The target is a fructose PTS transporter subunit IIA from Bacilli, and the chain modelled here may be one domain of it: MEARDAIKRKLIKTNMNVTTKDEAFSELVSLLKNEGFVSDEGGFIKDIYLRESEGQTGIGNYIAIPHGKSSHVTEPAVVIGINSSEIPWETLDDNGVKVIVLFAVENDSIAAQEHL
The binder is a nanobody, and the starting design was: QVQLQESGGGLVQAGGSLRLSCAASGRTLSIYVVGWFRQAPGKEREFVAAISIIAGGTKYVDSVKGRFTISRDNSKNTVYLEMNSLKPEDTAVYYCGALLRLRGRFTSAEQMDYWGQGTQVTVSS

Predicted starting complex, target first:
């Protein structure tokens, strides 16, 4: 998946105002579902958390790059959320997160991205 | 494949400074984090500092905060460790490690995918 093909204006939410990771994922996954990139919100969120349990996704400087590799992804996509305040998150520099770049990836379709 | 080569080690008196370099080659666009680790004789390899290649966020072990600075020059695929106010306790072989997968903790030696061969730093009293 090329970055320019995955980033669409309709998949950017610049005015999020949530306080938890759960709330952030709920808003971003709802947007993915409504735009046709994800077929099952609950199932996809479960797959995101499976990936979160494997390691840190907060890469520092208030940015997280969580991934959902899931059979519930109908078309690969990137959704970006920008939150007004820091959201608690496990990160490299122990800061919270304000910018979330969530990758929606199909199962087995992109082996190289699985390593990213 | 990623190859890492450290350089810049040497012998220095306490209070002195050294700058280590970690030059990366190969699939460098896949590197998420570069970390510096050190290993003194008879001890396990311990975390010193790490930098996120994409985001620029940094982490330091408490014993080097304020004395060491990690930085990057992505145009040269190189990460630096500037070491100031060196102490005899800093004597070790310094290794850089690269993390290409976001799993485990970024500061964990066991999670690094590639290692350099190391550069000796010796601080005399």
């Amino acid at each position: 998946m090329e970055a320019r093909d995955a980033i669409k204006r309709k998949l950017i939410k610049t005015n999020m105002n949530v306080t938890t990771k759960d709330e952030a994922f709920s808003e971003l996954v709802s947007l993915l579902k409504n735009e046709g990139f994800v077929s099952d919100e609950g199932g996809f969120i479960k797959d995101i958390y499976l990936r979160e349990s494997e390691g840190q996704t907060g890469i520092g400087n208030y940015i997280a790059i969580p991934h959902g590799k899931s059979s519930h992804v109908t078309e690969p996509a990137v959704v970006i959320g920008i939150n007004s305040s820091e959201i608690p998150w496990e990160t490299l520099d122990d800061n919270g997160v304000k910018v979330i770049v969530l990758f929606a990836v199909e199962n087995d379709s992109i082996a190289a991205q699985e390593h990213l | 494949q990623v190859q890492l080569q450290e350089s810049g080690g040497g012998l220095v008196q306490a209070g002195g400074s050294l700058r280590l370099s970690c030059a990366a080659s190969g699939r460098t666009l896949s590197i998420y984090v570069v970390g510096w680790f050190r290993q003194a004789p008879g001890k396990e390899r311990e975390f010193v500092a790490a930098i996120s290649i994409i985001a620029g966020g940094t982490k330091y072990v408490d014993s080097v905060k304020g004395r060491f600075t990690i930085s990057r020059d992505n145009s040269k695929n190189t990460v630096y460790l500037e070491m100031n106010s060196l102490k005899p306790e800093d004597t070790a072989v310094y290794y850089c490690g690269a993390l290409l997968r976001l799993r485990g903790r970024f500061t964990s030696a066991e999670q690094m995918d590639y290692w350099g061969q190391g550069t000796q730093v010796t601080v005399s009293s």
Every structure and every verdict on binding below was computed, and nothing was measured in the laboratory.

The first variant carried L99A + L100E, two neighbouring changes in CDR3 (residues are counted straight along each chain, not by an antibody scheme). Neither leucine had a steady contact with the target. The L99A + L100E change seems to hurt, and the predicted loss was large. A99 and E100 made no steady contact either, and the only difference at the interface was that the binder's F106 no longer packed against the target's G58. That explains little of so large a drop, and with two changes made together neither can be singled out.

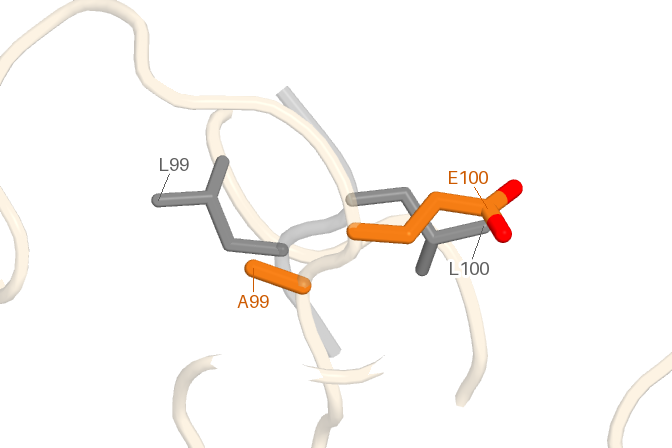
L99A + L100E in CDR3, with the old side chains in gray and the new ones in orange; no target residue, which would be blue, lies close enough to be drawn. Throughout, dashed lines are the polar contacts of just the one model drawn; only those that persist from model to model count as bonds in the text.

The next variant was G104T, also in CDR3. G104 had paired backbone to backbone with the target's E54 and Q56, two hydrogen bonds that involve no side chain. Evaluated G104T: this binder was predicted to bind far more weakly than the best design so far. The model did not settle on a placement for T104, so its contacts can't be read. Glycine is the smallest residue, and the likely trouble is that threonine's added bulk had no room where the two backbones run so close.

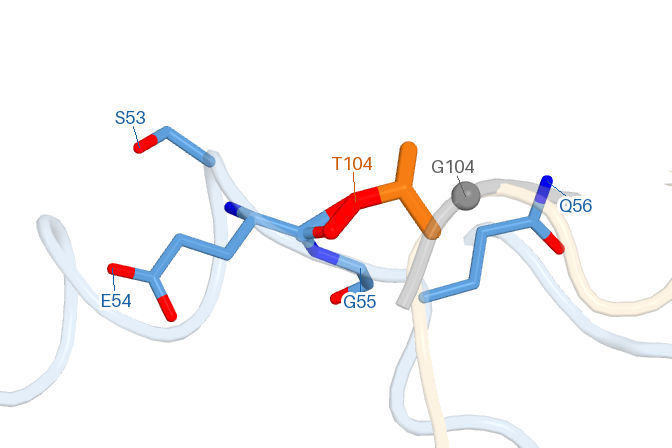
G104T beside the target's S53, E54, G55 and Q56.

R101Q came next, a change in CDR3 from a long, positively charged side chain to a shorter, neutral one. R101 had no steady contact with the target in this design. Effect on predicted affinity, R101Q: none expected. Q101 touched nothing steadily either, while the neighbouring L102 picked up some packing against the target's T57. A side chain that wasn't engaged probably had little to lose. The best design so far stayed as it was.

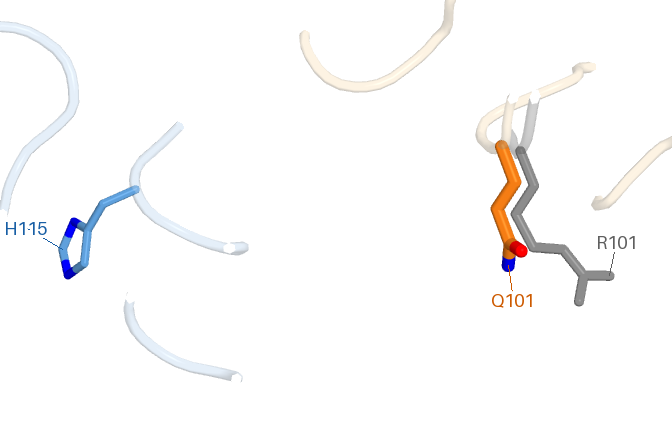
R101Q in CDR3, near the target's H115.

In CDR1, the variant was Y32G. Y32 had packed its ring against the target's I65, and its side chain had hydrogen-bonded to the backbone of L116, near the end of the target chain. The Y32G change seems to hurt, by a plain margin in the predictions. G32 made no steady contact. L102 gained packing on the target's I59, but F106 lost its own packing there. Glycine has no side chain with which to replace either of the tyrosine's contacts, which is the likely reason for the drop.

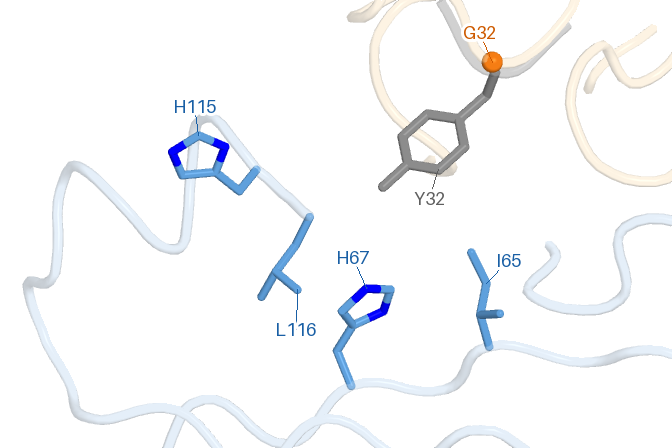
Y32G in CDR1, with the target's I65, H67, H115 and L116.

F106Y altered the aromatic residue near the end of CDR3. F106 had packed on the target's Q56, G58, I59 and L92, and its backbone had hydrogen-bonded to Q56. Evaluated F106Y: the variant was predicted to bind far more weakly than the best design so far. No trustworthy placement emerged for Y106. Tyrosine is phenylalanine plus one hydroxyl, so this position may be sensitive to even small changes in the ring, though the model doesn't show how.

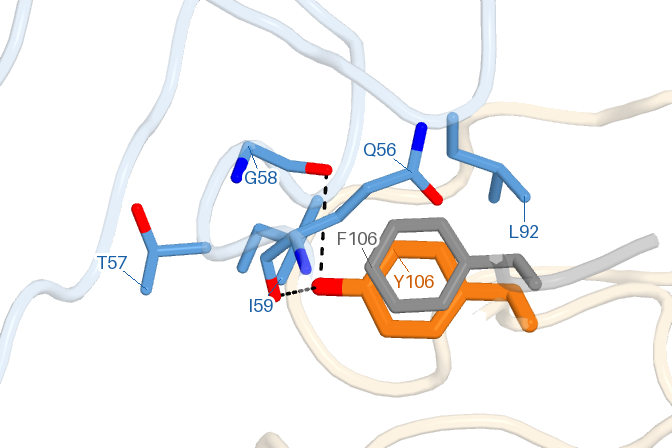
F106Y against the target's Q56, T57, G58, I59 and L92.

The next variant joined G57V in CDR2 with R101M in CDR3. G57 had made only light contact with the target's G60, N61, L92 and D93, and R101 had no steady contact. Effect on predicted affinity, G57V + R101M: strongly detrimental. Neither new residue was placed with confidence. R101 had already been swapped for glutamine at no predicted cost, so the valine's extra bulk beside the target is the more natural suspect, but neither change was tried alone and the question stays open.

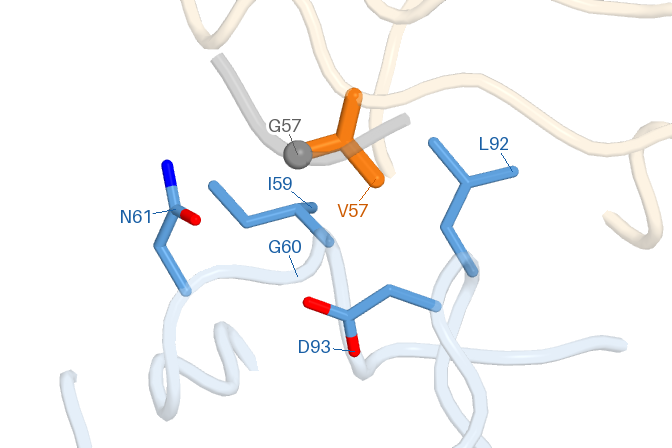
The G57V part of G57V + R101M, with the target's I59, G60, N61, L92 and D93.

A50D put a charged residue at the edge of CDR2. A50 had made slight contact with the target's L92. The A50D change seems to hurt, with a large predicted loss. The model gave no reliable position for D50. A negative charge next to a greasy leucine, with no partner evident, is a likely cause.

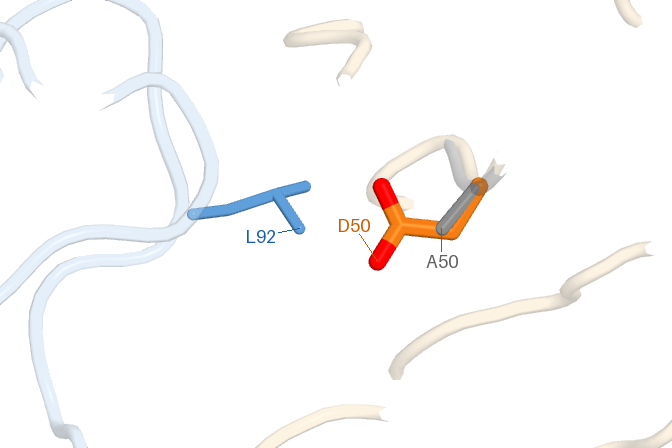
A50D near the target's L92, with the variant laid onto the earlier design's pose.

Y32W returned to CDR1. In the best design so far, Y32 still packed on the target's I65 and held the backbone of L116 through its side chain. Evaluated Y32W: this binder was predicted to bind more strongly than the best design so far, and it took over that place. W32 kept the packing on I65, and its side chain now hydrogen-bonded to the backbone of the target's H115 instead of L116. Nearby, the binder's R27 formed a salt bridge with the target's E114. Tryptophan's larger aromatic surface probably suits the greasy I65.

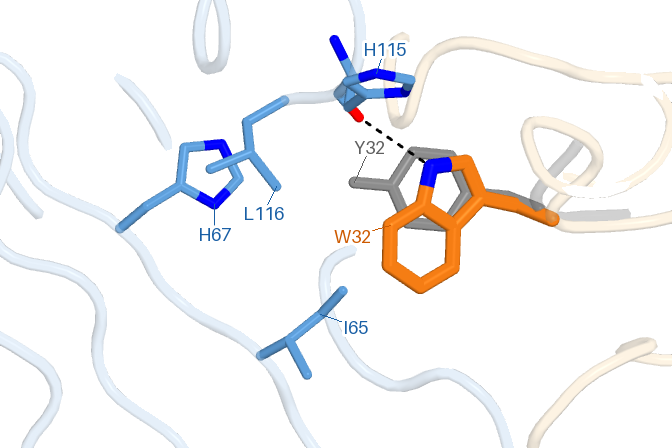
Y32W in CDR1, with the target's I65, H67, H115 and L116.

With W32 in place, the next variant was R27E + F106W. R27 held the new salt bridge to the target's E114, and F106 packed on Q56, G58, I59 and L92 with its backbone bonded to Q56. Effect on predicted affinity, R27E + F106W: strongly detrimental. Neither E27 nor W106 was confidently placed. Glutamate at 27 would set one negative charge against another at E114, which likely did not help, but the pair doesn't show how much each change cost.

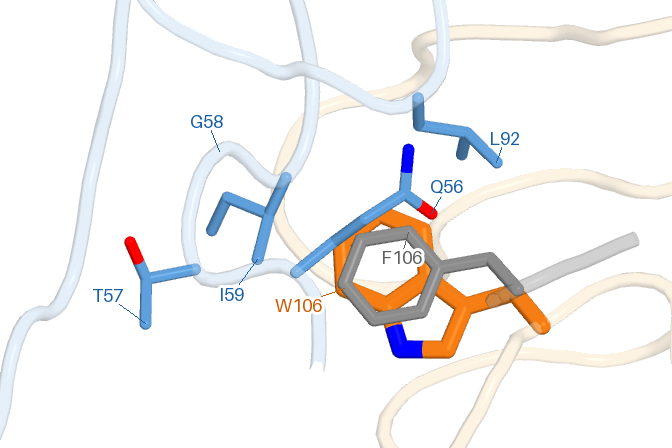
The F106W part of R27E + F106W, with the target's Q56, T57, G58, I59 and L92.

S52L was a change in CDR2. The side chain of S52 had hydrogen-bonded to the backbone of the target's I59. The S52L change seems to hurt, and badly, according to the predictions. L52 had no dependable placement. Leucine can't form the hydrogen bond that serine made, and it is bulkier, so either property could be behind the loss.

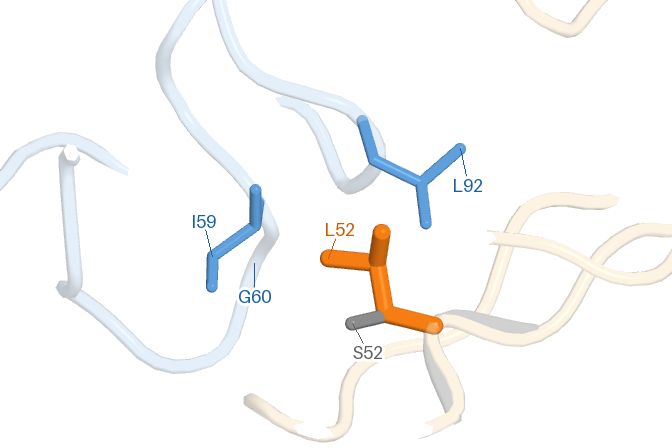
S52L near the target's I59, G60 and L92, with the variant laid onto the earlier design's pose.

F106W was then tried by itself. F106 had the same contacts as before: packing on the target's Q56, G58, I59 and L92, plus a backbone hydrogen bond to Q56. Evaluated F106W: the variant was predicted to bind far more weakly than the best design so far. W106 still packed on all four residues, but its backbone bond to Q56 was gone, and so was G104's backbone pairing with Q56. The larger ring may have disturbed this stretch of CDR3 while keeping its own packing.

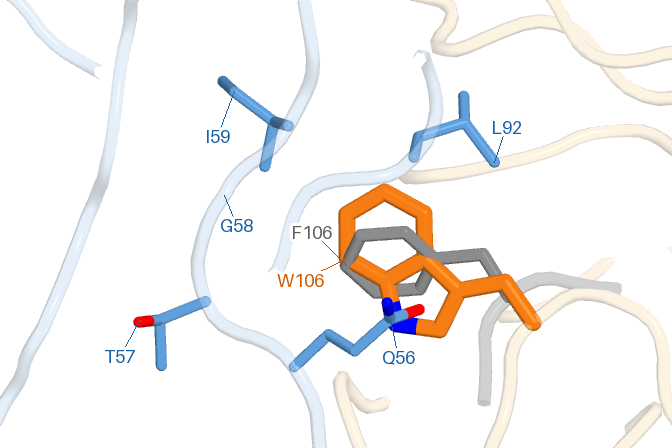
F106W as a single change, with the target's Q56, T57, G58, I59 and L92.

T58S trimmed a methyl group in CDR2. T58 had only grazed the target's L92 and D93. Effect on predicted affinity, T58S: none expected. S58 kept a light touch on D93 and lost the one on L92. So small a change in so slight a contact probably matters little, and the best design so far was kept.

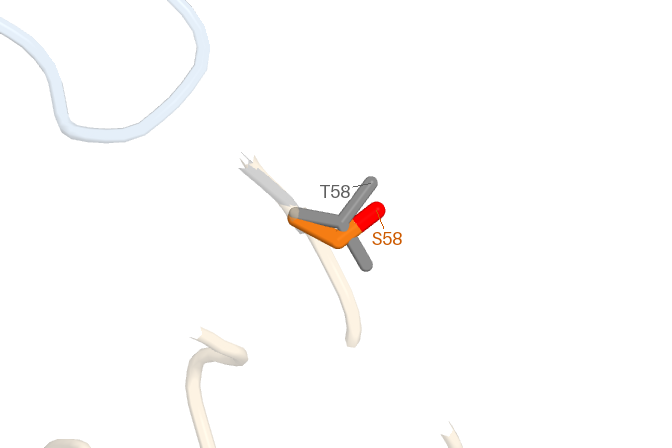
T58S in CDR2; no target residue lies close enough to be drawn.

The next variant was S52L + R105F, one change in CDR2 and one in CDR3. S52 held the backbone of the target's I59 through its side chain, and R105 made light contact with Q56. The S52L + R105F change seems to hurt, again with a large predicted loss. Neither L52 nor F105 was placed reliably. S52L had already failed alone in the predictions, which may account for the result, so R105F can't be judged from this pair beyond saying that it brought no rescue.

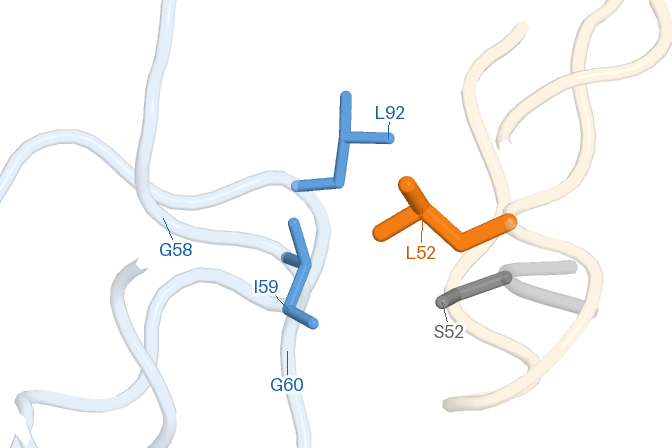
The S52L part of S52L + R105F, with the target's G58, I59, G60 and L92.

L99E + F106W paired two CDR3 changes. L99 had no steady contact with the target, and F106 had its familiar packing and backbone bond. Evaluated L99E + F106W: this binder was predicted to bind more strongly than the best design so far, and it replaced it. W106 hydrogen-bonded to the target's Q56 and packed on Q56 and L92, giving up G58 and I59. R101, idle until now, bonded through its side chain to the backbone of Q113 and packed on E114 and H115, while G104 lost its pairing with E54. F106W alone had been predicted far worse, so the companion change appears to matter. Yet E99 didn't touch the target, L99E was never tried alone, and the contacts don't show how it helped.

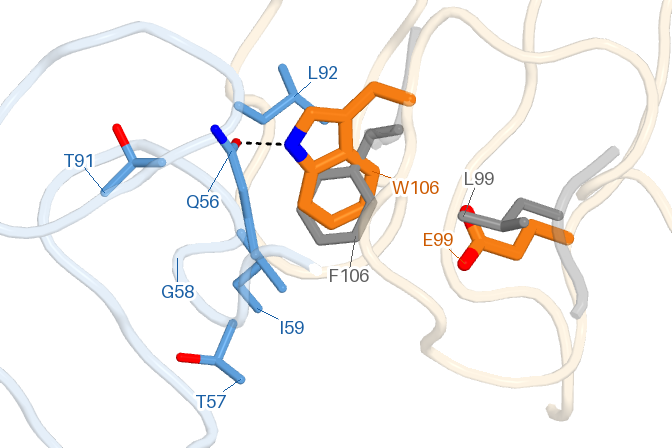
L99E + F106W in CDR3, with the target's Q56, T57, G58, I59, T91 and L92.

S52T changed one small hydroxyl-bearing residue in CDR2 for another. In the new best design, S52 both bonded to the backbone of the target's I59 through its side chain and packed against I59. Effect on predicted affinity, S52T: beneficial, and the variant became the best design so far. T52 kept both contacts. The backbone of G56 gained a hydrogen bond to the target's N61, and W106 packed on I59 once more. In exchange, R101 lost its packing on E114, and L102 lost a backbone pairing with H115. Threonine keeps the hydroxyl and adds a methyl group, which probably suits the greasy I59.

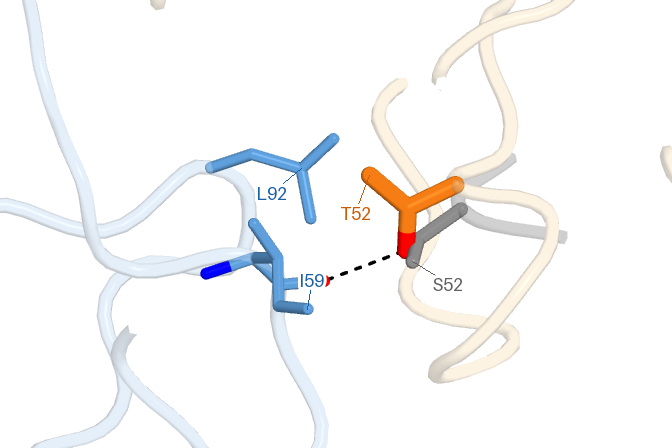
S52T in CDR2, with the target's I59 and L92.

R105L replaced a charged CDR3 side chain with a greasy one. R105 had by now formed a side-chain hydrogen bond to the backbone of the target's E54. The R105L change seems to do nothing to predicted binding. L105 only grazed E54 and G55. The lost bond was probably worth little here, and the best design so far was left unchanged.

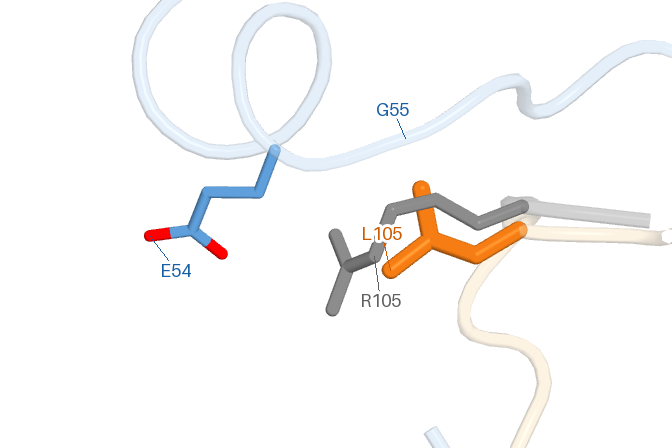
R105L in CDR3, with the target's E54 and G55.

The overall best was therefore the variant carrying Y32W, S52T, L99E and F106W, predicted to bind far more strongly than the starting design: QVQLQESGGGLVQAGGSLRLSCAASGRTLSIWVVGWFRQAPGKEREFVAAITIIAGGTKYVDSVKGRFTISRDNSKNTVYLEMNSLKPEDTAVYYCGAELRLRGRWTSAEQMDYWGQGTQVTVSS

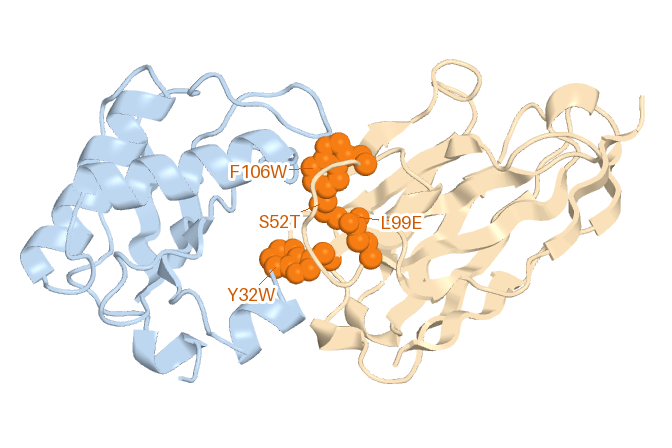
The whole final complex, target in pale blue and binder in pale orange, with the side chains that differ from the start shown as orange spheres.

For this target, the predictions favor a broad aromatic residue at 32, set against I65: tryptophan did better than tyrosine, and glycine did worse. At 52 they favor a small side chain with a hydroxyl that can reach the backbone of I59. Threonine was preferred to serine, and leucine failed both times it appeared. Position 104 is best left as glycine, where backbone pairs with backbone, and position 50 should stay small and uncharged beside L92.

Position 106 wants a large aromatic ring over Q56 and L92, but which one depends on its surroundings. Phenylalanine served the early designs, tyrosine failed, and tryptophan was favored only together with L99E, so those two are best moved as a pair. L100 is worth leaving alone, since its one replacement came within a losing pair.

Other lessons are less certain. A positive charge at 27 makes sense opposite E114, but glutamate there was tested only alongside F106W, which failed by itself. Bulk at 57 looks risky, though valine was never isolated. Positions 58 and 105 tolerated serine and leucine respectively, so they offer some freedom. R101 could be replaced by glutamine early on, but that was before it bonded to the backbone of Q113, so the same freedom may no longer hold.